Researcher: The target is a hemerythrin from Burkholderiales. Its site is a mostly helical surface that mixes nonpolar and charged side chains.

The target sequence is: MPSPADTAGFVWSDDYALGHGSMDDTHHEFVACVNALLTTPDDDLERALDAFAEHAHHHFGDEDAAMRDTAYGSAGCHIDEHAAVLRSIDEVRAALAEGQPQVVRAFARALAGWFPEHVRVMDQGLARWLVQQQLGAAPVVIRRRLAVAA

The starting minibinder, 94 residues long, is: NSSLRLFMLFLDFFLEYLADRGEENEDARRVARRMQELRRRLRENRDEEELKEILRELEEALEEMEDLLSDTGSSTPAALLRILLSMIKTIIRR

Backbone model:
């Protein structure tokens, strides 16, 4: 496995954009945090991991709340994936504290491979749903000839 | 699915890490070979019932590997195994 500097980093791609401003901004930050886990020297990895953890808790928490608050039909699987990442942070942090920085690099590589598909498959549907909830709040009136006695 | 994909990426790293280090324990080498075969079957699988069986066999192999490496304590393989076991147990519950 090459050193963190050999990974070429994990950088934002316009392919990840969903067209939902708040989610896109948060996803930019996610990519930057994961890239820091790949590229930050071992001596500074704890700070990079803390920054990622803070971001992930806020990011996934906001999405999970939005899914619950709107009764999004695909929320269960989506929330479970977020929970798996959050639980992994705890284990990765413990490994770093035990002097195993390679576990942090493994985690970051797994996230970099996971994120584009997660966004495209799950977050895209959520973004579309949330926009629809805002637009769909207005009643739909079907024009017809009501109360017309023949 | 994305949860299984994250697990598979972590598993890939774990198995490559073990291969690069050259595990001396014969039982651990046997379990690693079984995990590599299960990984291959998982990638090629198109059947939901077989998927669940492969995952259960993989969980059993991960647990066996954890037992075999338990006296190493704070090693990188042990930490990766804890993460893998956490992930696969969550995946199987669904």
């Amino acid at each position: 496995m090459p050193s963190p500097a050999d990974t070429a980093g994990f950088v934002w791609s316009d392919d990840y954009a969903l067209g939902h401003g708040s989610m896109d901004d948060t996803h930019h930050e996610f990519v930057a945090c994961v890239n820091a886990l790949l590229t930050t020297p071992d001596d500074d990895l704890e700070r990079a991991l803390d920054a990622f953890a803070e971001h992930a808790h806020h990011h996934f928490g906001d999405e999970d709340a939005a899914m619950r608050d709107t009764a999004y039909g695909s929320a269960g699987c989506h929330i479970d994936e977020h929970a798996a990442v959050l639980r992994s942070i705890d284990e990765v942090r413990a490994a770093l504290a035990e002097g195993q920085p390679q576990v942090v690099r493994a985690f970051a590589r797994a996230l970099a491979g996971w994120f584009p598909e997660h966004v495209r498959v799950m977050d895209q549907g959520l973004a579309r749903w949330l926009v629809q909830q805002q637009l769909g709040a207005a009643p739909v009136v079907i024009r017809r000839r009501l109360a017309v006695a023949a | 699915n994305s949860s299984l994909r994250l697990f598979m990426l972590f598993l890939d790293f774990f198995l490559e890490y073990l291969a690069d280090r050259g595990e001396e324990n014969e039982d651990a080498r046997r379990v690693a070979r079984r995990m590599q075969e299960l990984r291959r079957r998982l990638r090629e699988n198109r059947d939901e019932e077989e998927l669940k069986e492969i995952l259960r066999e993989l969980e059993e192999a991960l647990e066996e590997m954890e037992d075999l490496l338990s006296d190493t304590g704070s090693s990188t393989p042990a930490a990766l195994l804890r993460i893998l076991l956490s992930m696969i147990k969550t995946i199987i519950r669904r």

Modeller: The binder meets that surface mainly through its helices 1 and 4. Every structure and binding effect discussed here is computed, not measured.

Researcher: Binder Ser3, in a loop, makes a backbone hydrogen bond to target Glu81, and Ile83, in helix 4, rests against target Glu91. What about Ser3 to Arg with Ile83 to Leu?

Modeller: This design is a poorer predicted binder, so the starting sequence stays. It has no reliable placement on the target, leaving no contacts to explain the drop, and either change could be responsible.

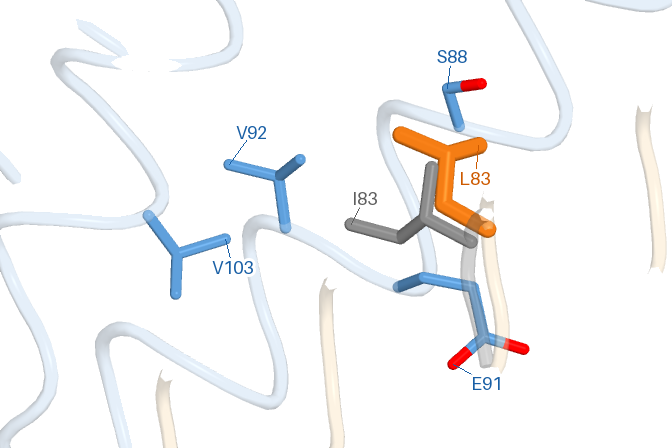
Ile83 to Leu is laid onto the earlier pose near target Glu91 and Val92, with the old side chain gray, the new one orange and target residues blue. The close-ups each come from a single predicted structure, whose polar contacts are dashed; the description keeps to bonds found in a majority of the models.

Researcher: Binder Leu6, in helix 1, lies against target Ala110 and Trp114. What does Leu6 to Met do?

Modeller: Computed binding is about level, and Leu6 stays. Met keeps those partners and reaches target Val85 and Leu111, but binder Ser74 loses its hydrogen bond to target Gln100, and binder Arg82 its salt bridge to target Glu98. The gains and losses may cancel.

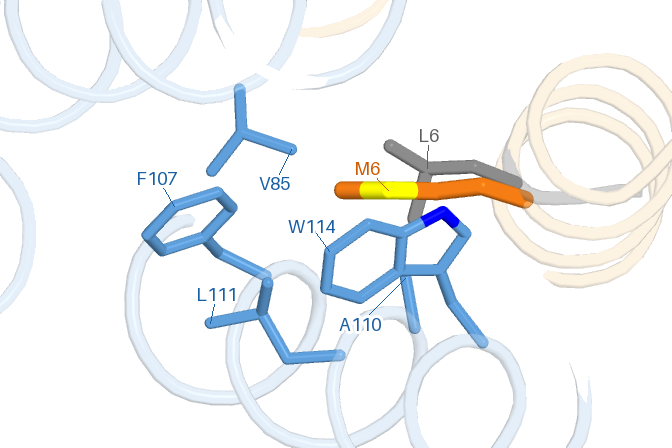
Leu6 to Met is shown with target Val85, Ala110, Leu111 and Trp114.

Researcher: Arg94, at the binder's tail, has no steady partner on the target. How does Arg94 to Asn fare?

Modeller: It scores about the same as the start and is not kept. Asn only grazes target Asp80, probably too lightly to matter, while binder Ser74 and Thr76 give up some contact.

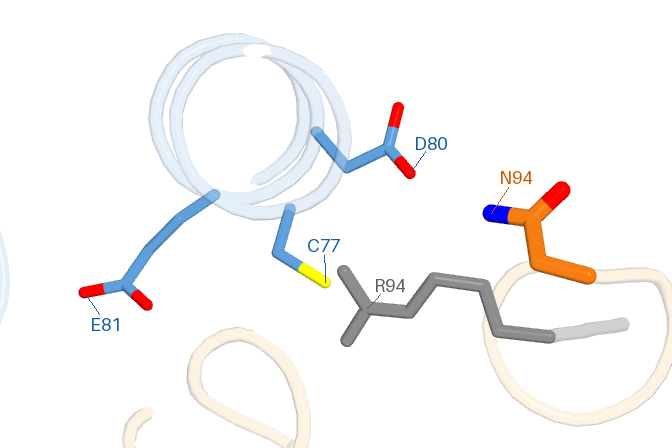
Arg94 to Asn appears beside target Cys77, Asp80 and Glu81.

Researcher: Back at binder Leu6, against target Ala110 and Trp114, what about Leu6 to Phe?

Modeller: Computed binding goes up, making this the best design so far. The ring touches target Phe107 and Leu111 as well as Ala110 and Trp114. A broad, rigid aromatic group probably fills this nonpolar patch well enough to outweigh losses elsewhere, including the salt bridge from binder Arg82 to target Glu91.

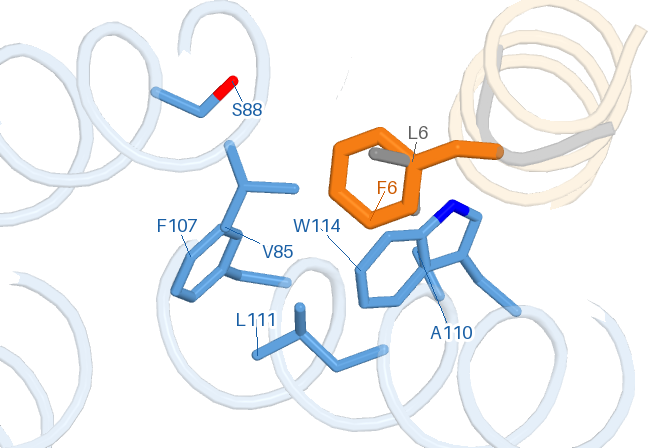
Leu6 to Phe is shown among target Phe107, Ala110, Leu111 and Trp114.

Researcher: Binder Ser75, in helix 4, just brushes target Gln100. What happens with Ser75 to Met?

Modeller: The design scores below the best so far, so Ser75 remains. Met makes fuller contact with Gln100, which does not explain the decline.

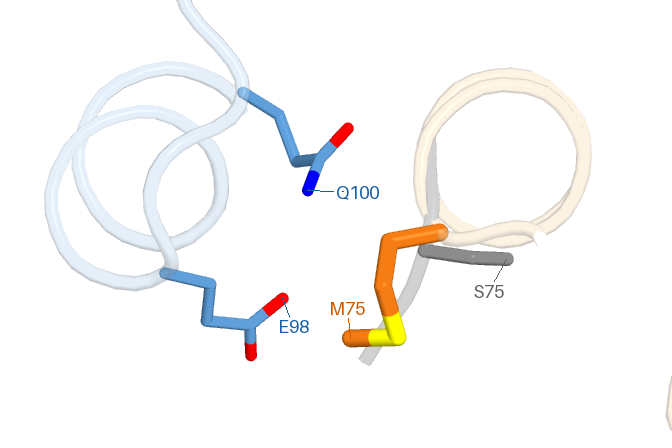
Ser75 to Met is drawn with target Glu98 and Gln100.

Researcher: Next door, binder Thr76 hydrogen-bonds to target Gln100 through both backbone and side chain. And Thr76 to Tyr?

Modeller: That is predicted to destabilize the complex greatly, and it is dropped. The binder's position becomes uncertain. Tyr carries its hydroxyl much farther from the backbone, so it likely cannot reproduce the close bonding of Thr.

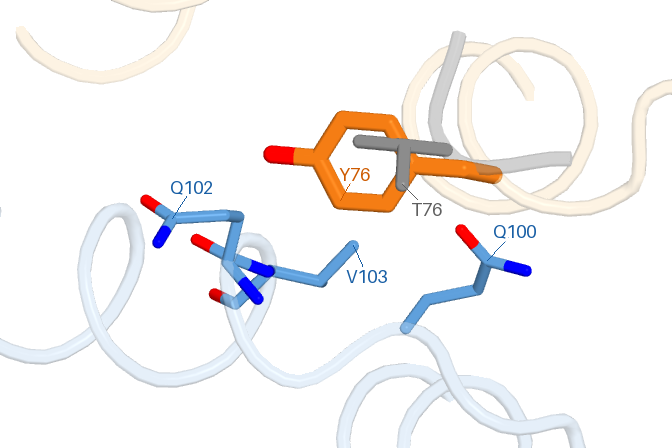
Thr76 to Tyr is overlaid on the earlier pose near target Gln100, Gln102 and Val103.

Researcher: Binder Leu9, in helix 1, sits on target Ala110 and Gly113, while Ala79, in helix 4, grazes target Ala95 and Val103. What of Leu9 to Asn with Ala79 to Val?

Modeller: The pair is expected to reduce affinity, and neither is kept. No dependable bound arrangement emerges. A polar amide may suit that nonpolar surface poorly, or Val may crowd its neighbours, but the effects cannot be separated.

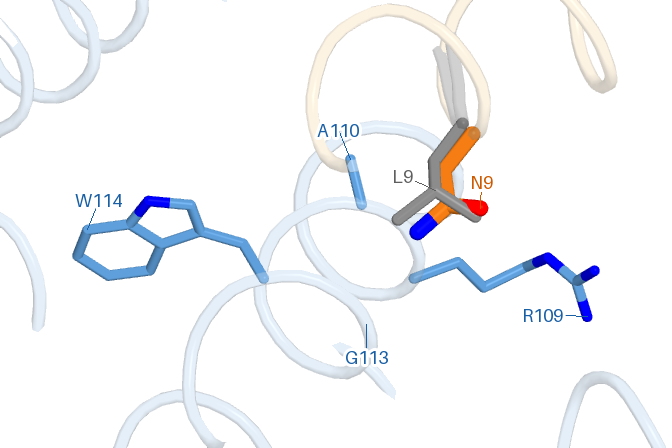
Leu9 to Asn is shown with target Ala110, Gly113 and Trp114.

Researcher: In the best design so far, binder Ser3 only skims target Glu81. What does Ser3 to Gly give?

Modeller: A better predicted binder, so Gly3 is carried forward with Phe6. It lightly touches target Glu81 and Ala84, which explains little. Perhaps the loop settles more easily with a flexible residue that has no side chain.

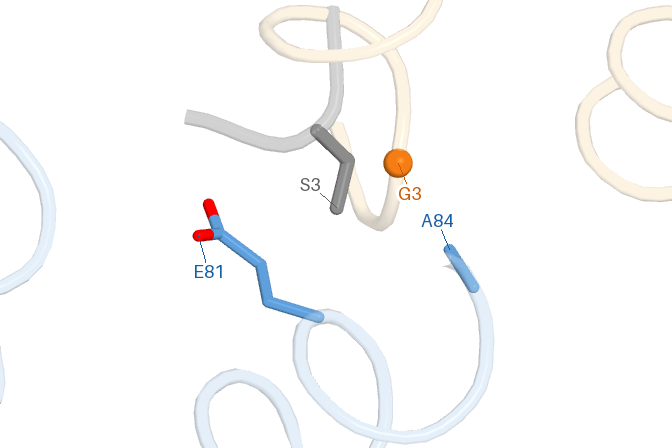
Ser3 to Gly appears beside target Glu81 and Ala84.

Researcher: Binder Phe6 nestles among target Phe107, Ala110, Leu111 and Trp114. In helix 4, Ser75 brushes target Gln100, Ala79 brushes target Ala95, Gln100 and Val103, and Leu80 leans on that Val103. What about Phe6 to Tyr, Ser75 to Ala, Ala79 to Pro and Leu80 to Ile together?

Modeller: Computed binding goes down sharply, and all are discarded. The binder cannot be placed with confidence. Pro may disturb helix 4, and the Tyr hydroxyl may be costly to bury, though no single change can be blamed.

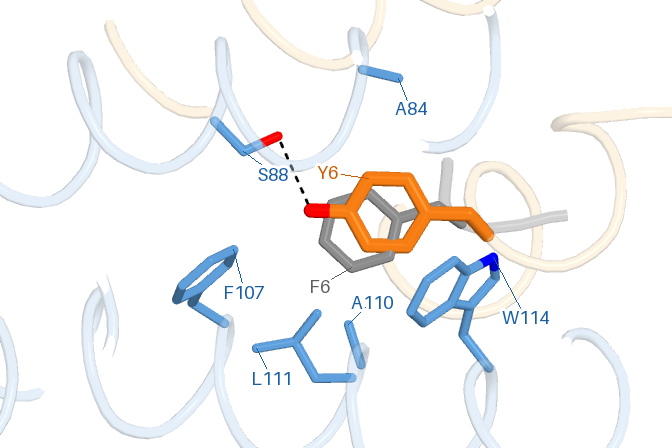
Phe6 to Tyr is drawn among target Phe107, Ala110, Leu111 and Trp114.

Researcher: With binder Phe6 in that same patch and binder Ile83 against target Glu91 and Val92, how does Phe6 to Tyr with Ile83 to Met do?

Modeller: It scores far below the best design so far and is set aside. Tyr hydrogen-bonds to target Ser88 but leaves Phe107 and Leu111, while Met keeps the old partners and adds Ser88. The binder shifts, losing the links from its Arg82 to target Glu98 and its Ser86 to target Glu91. The hydroxyl may draw the ring out of place, although Met could contribute.

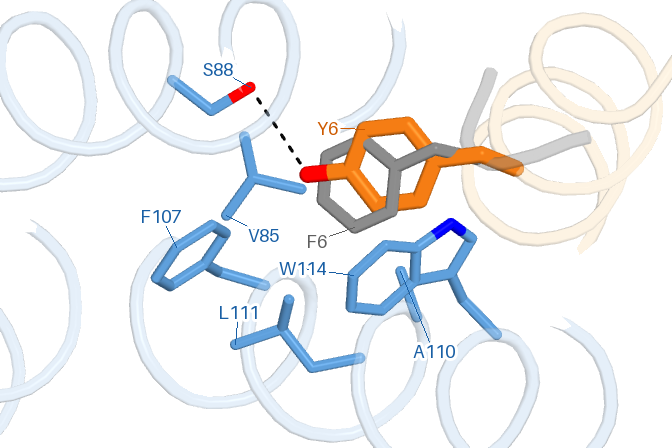
Phe6 to Tyr is shown with target Ser88, Phe107, Leu111 and Trp114.

Researcher: Binder Phe10, in helix 1, covers target Ala106 and Phe107, and Arg82, in helix 4, forms a salt bridge with target Glu98. What follows from Phe10 to Ala with Arg82 to Lys?

Modeller: The design is a much poorer predicted binder, so both originals stay. Its position on the target is unresolved. Ala probably leaves a gap where the ring was, and Lys, though still positive, may not match the reach of Arg.

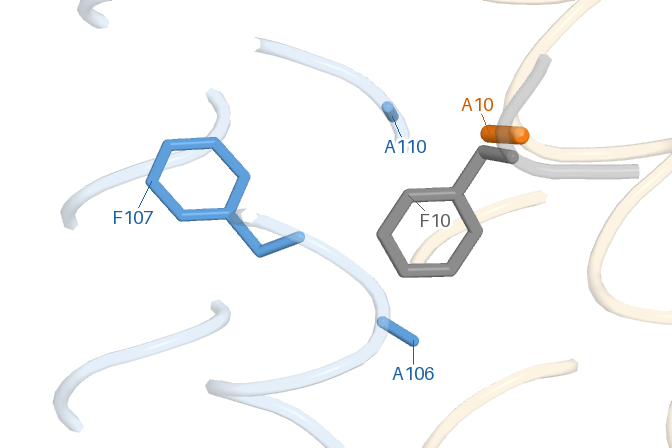
Phe10 to Ala appears with target Ala106, Phe107 and Ala110.

Researcher: Binder Gly3 lightly touches target Glu81 and Ala84. What about Gly3 to Ala?

Modeller: Computed binding goes down, and Gly3 stays. Ala grazes only Glu81, and binder Ser86 loses its hydrogen bond to target Glu91. With both Ser and Ala behind Gly, even a small side chain seems to hinder this loop.

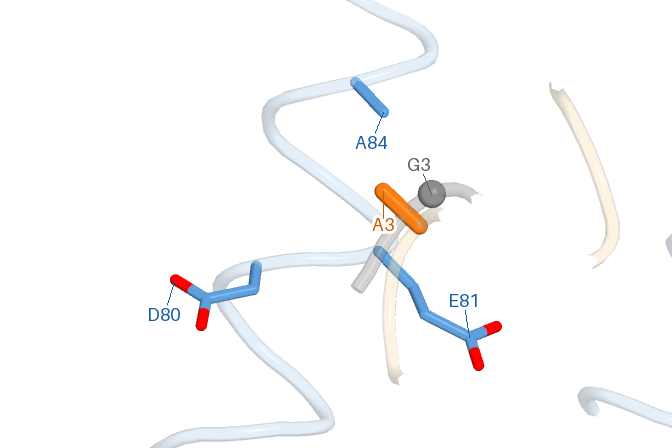
Gly3 to Ala is drawn near target Asp80, Glu81 and Ala84.

Researcher: In binder helix 1, Arg5 forms a salt bridge with target Glu81 and touches Glu117, while Phe13 lies on target Ala106 and Arg109. How about Arg5 to Leu with Phe13 to Glu?

Modeller: Together they are expected to enhance affinity greatly, and both are carried forward. Glu13 keeps the old contacts and adds a salt bridge to target Arg109. Leu5 trades its salt bridge for contact with target Trp114, and binder Gly3 gains a backbone hydrogen bond to target Glu81. The new charge pairing and nonpolar contact may both help, but their shares are unknown.

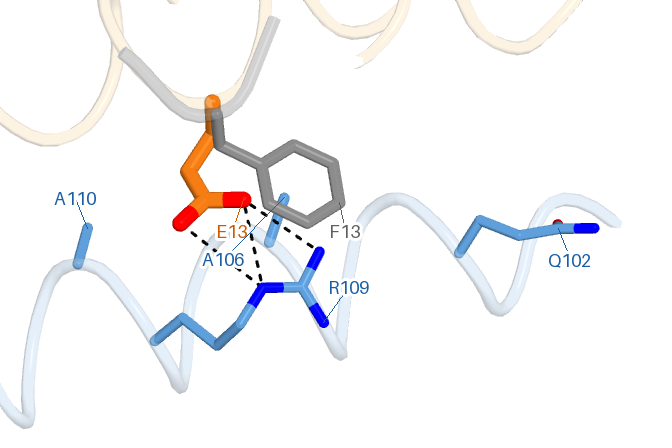
Phe13 to Glu is shown with target Ala106, Arg109 and Ala110.

Researcher: Binder Leu9 now contacts target Ala110, Gly113 and Trp114. What does Leu9 to Ile do?

Modeller: Predicted binding hardly moves, so Leu9 stays. Ile touches the same residues, as seems reasonable for a similar side chain. Binder Phe6 gains some contact, while binder Phe10 and Glu13 lose touch with target Ala106.

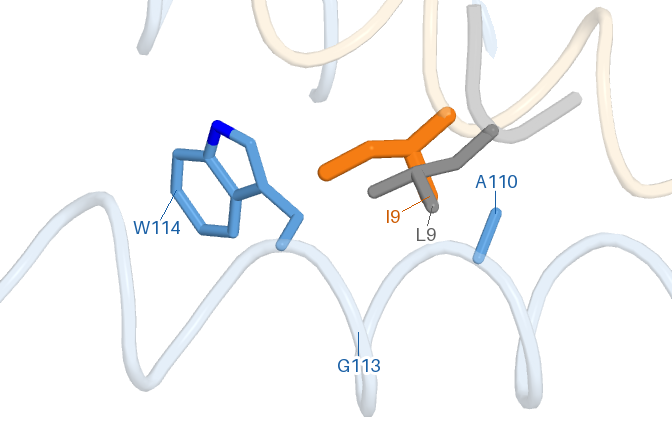
Leu9 to Ile appears against target Ala110, Gly113 and Trp114.

Researcher: Binder Phe10 meets target Ala106, Phe107 and Ala110, and binder Glu13 touches that Ala106 and pairs with target Arg109. What about Phe10 to Val with Glu13 to Trp?

Modeller: They are predicted to destabilize the complex severely, and neither is kept. Val scarcely reaches Ala110, and Trp touches Ala106 without the salt bridge. Losing both the ring's coverage and the charge pair is the likely cause.

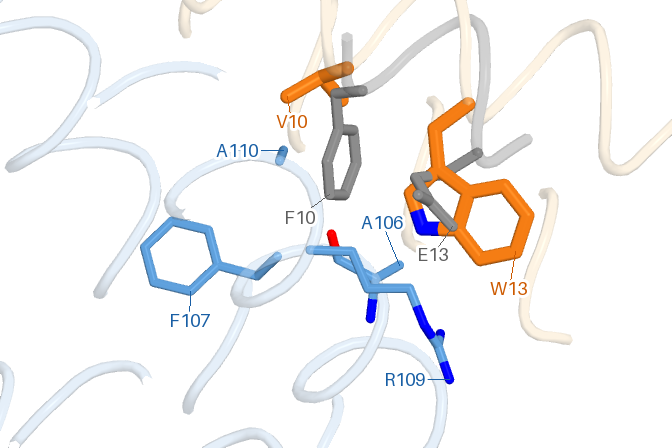
Phe10 to Val and Glu13 to Trp are drawn with target Ala106, Phe107, Arg109 and Ala110.

Researcher: Binder Leu5 touches target Trp114 and Glu117, binder Leu9 target Ala110, Gly113 and Trp114, and binder Leu80 target Val103. Arg41, in binder helix 2, has no steady target contact. What comes of Leu5 to Gly, Leu9 to Ala, Arg41 to Gln and Leu80 to Met?

Modeller: This scores above the best design so far and replaces it. Gly5 takes over from Gly3 in making a backbone hydrogen bond to target Glu81. Ala9 retains target Ala110 and Trp114, Met80 meets target Ala106, and Gln41 still has no steady partner. Binder Phe6 also reaches target Ala84. Smaller side chains may let helix 1 sit closer, though no change is isolated.

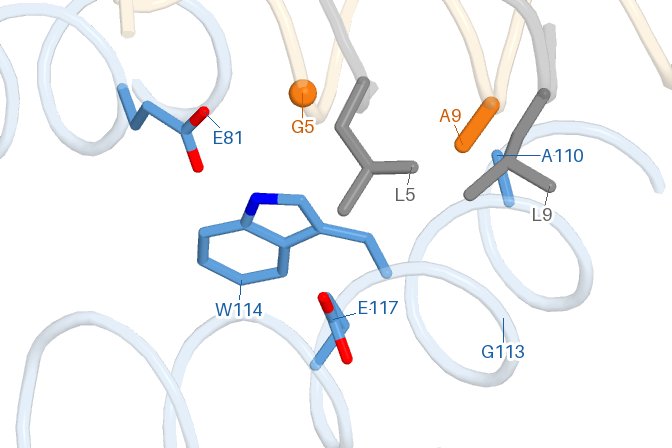
Leu5 to Gly and Leu9 to Ala are shown with target Glu81, Ala110, Trp114 and Glu117.

Researcher: Binder Ser75 now rests against target Gln100. And Ser75 to Arg?

Modeller: Computed binding is essentially unchanged, so Ser75 remains. Arg keeps that contact and adds a salt bridge to target Glu98 and a hydrogen bond to its backbone. The cost of ordering a long side chain and stripping its water may offset those bonds.

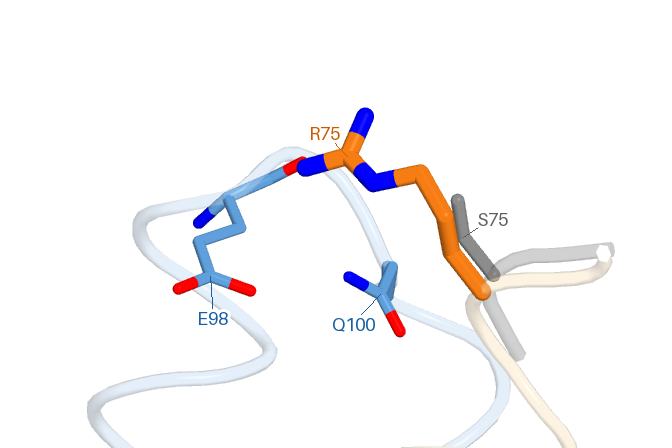
Ser75 to Arg appears beside target Glu98 and Gln100.

Researcher: Binder Phe6 is surrounded by target Ala84, Val85, Phe107, Ala110, Leu111 and Trp114. What does Phe6 to Lys give?

Modeller: A far poorer predicted binder, so Phe6 stays. There is no trustworthy bound structure. Lys probably sacrifices the ring's fit while bringing a charge into nonpolar surroundings.

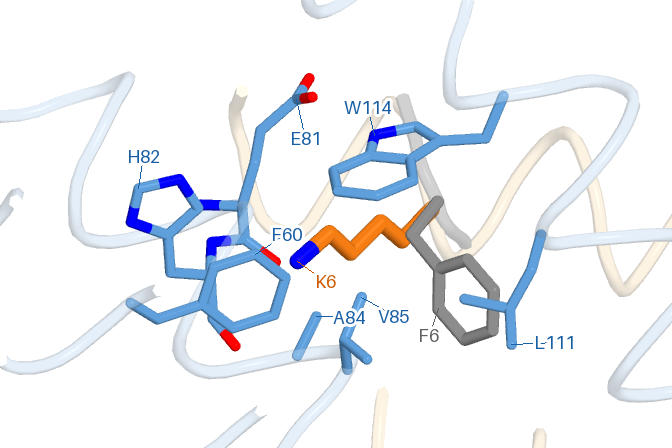
Phe6 to Lys is laid onto the earlier pose near target Ala84, Val85, Leu111 and Trp114.

Researcher: Which design comes out best overall?

Modeller: The one carrying Ser3 to Gly, Arg5 to Gly, Leu6 to Phe, Leu9 to Ala, Phe13 to Glu, Arg41 to Gln and Leu80 to Met. It scores far above the start, and its interface is predicted with confidence.

Its sequence is: NSGLGFFMAFLDEFLEYLADRGEENEDARRVARRMQELRRQLRENRDEEELKEILRELEEALEEMEDLLSDTGSSTPAAMLRILLSMIKTIIRR

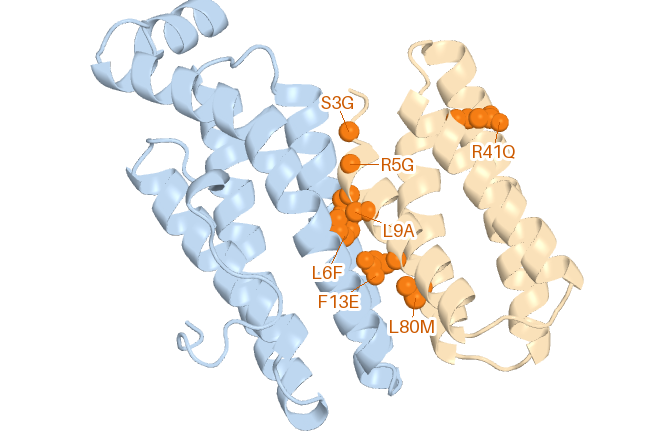
The whole complex is shown with the target pale blue, the binder pale orange and the side chains that differ from the start as orange spheres.

Researcher: What does this target want from a binder?

Modeller: The predictions favor Phe at binder position 6, in the nonpolar patch around target Phe107, Leu111 and Trp114, and Gly at position 3. On evidence from combined changes, they also favor Phe at 10 over target Ala106 and Phe107, Glu at 13 opposite target Arg109, and small residues at 5 and 9.

On helix 4 they favor keeping Thr76 hydrogen-bonded to target Gln100. In the final model, binder Arg82, Ile83 and Thr90 add support at target Glu98, Val92 and Arg87 respectively, and the tail's Arg94 pairs with target Asp80.

They argue against a charge at binder position 6, a bulky ring at 76 and Met at 75, and less directly against Tyr at 6 or a smaller residue at 10. Extra contacts alone, as position 75 shows, need not improve predicted binding.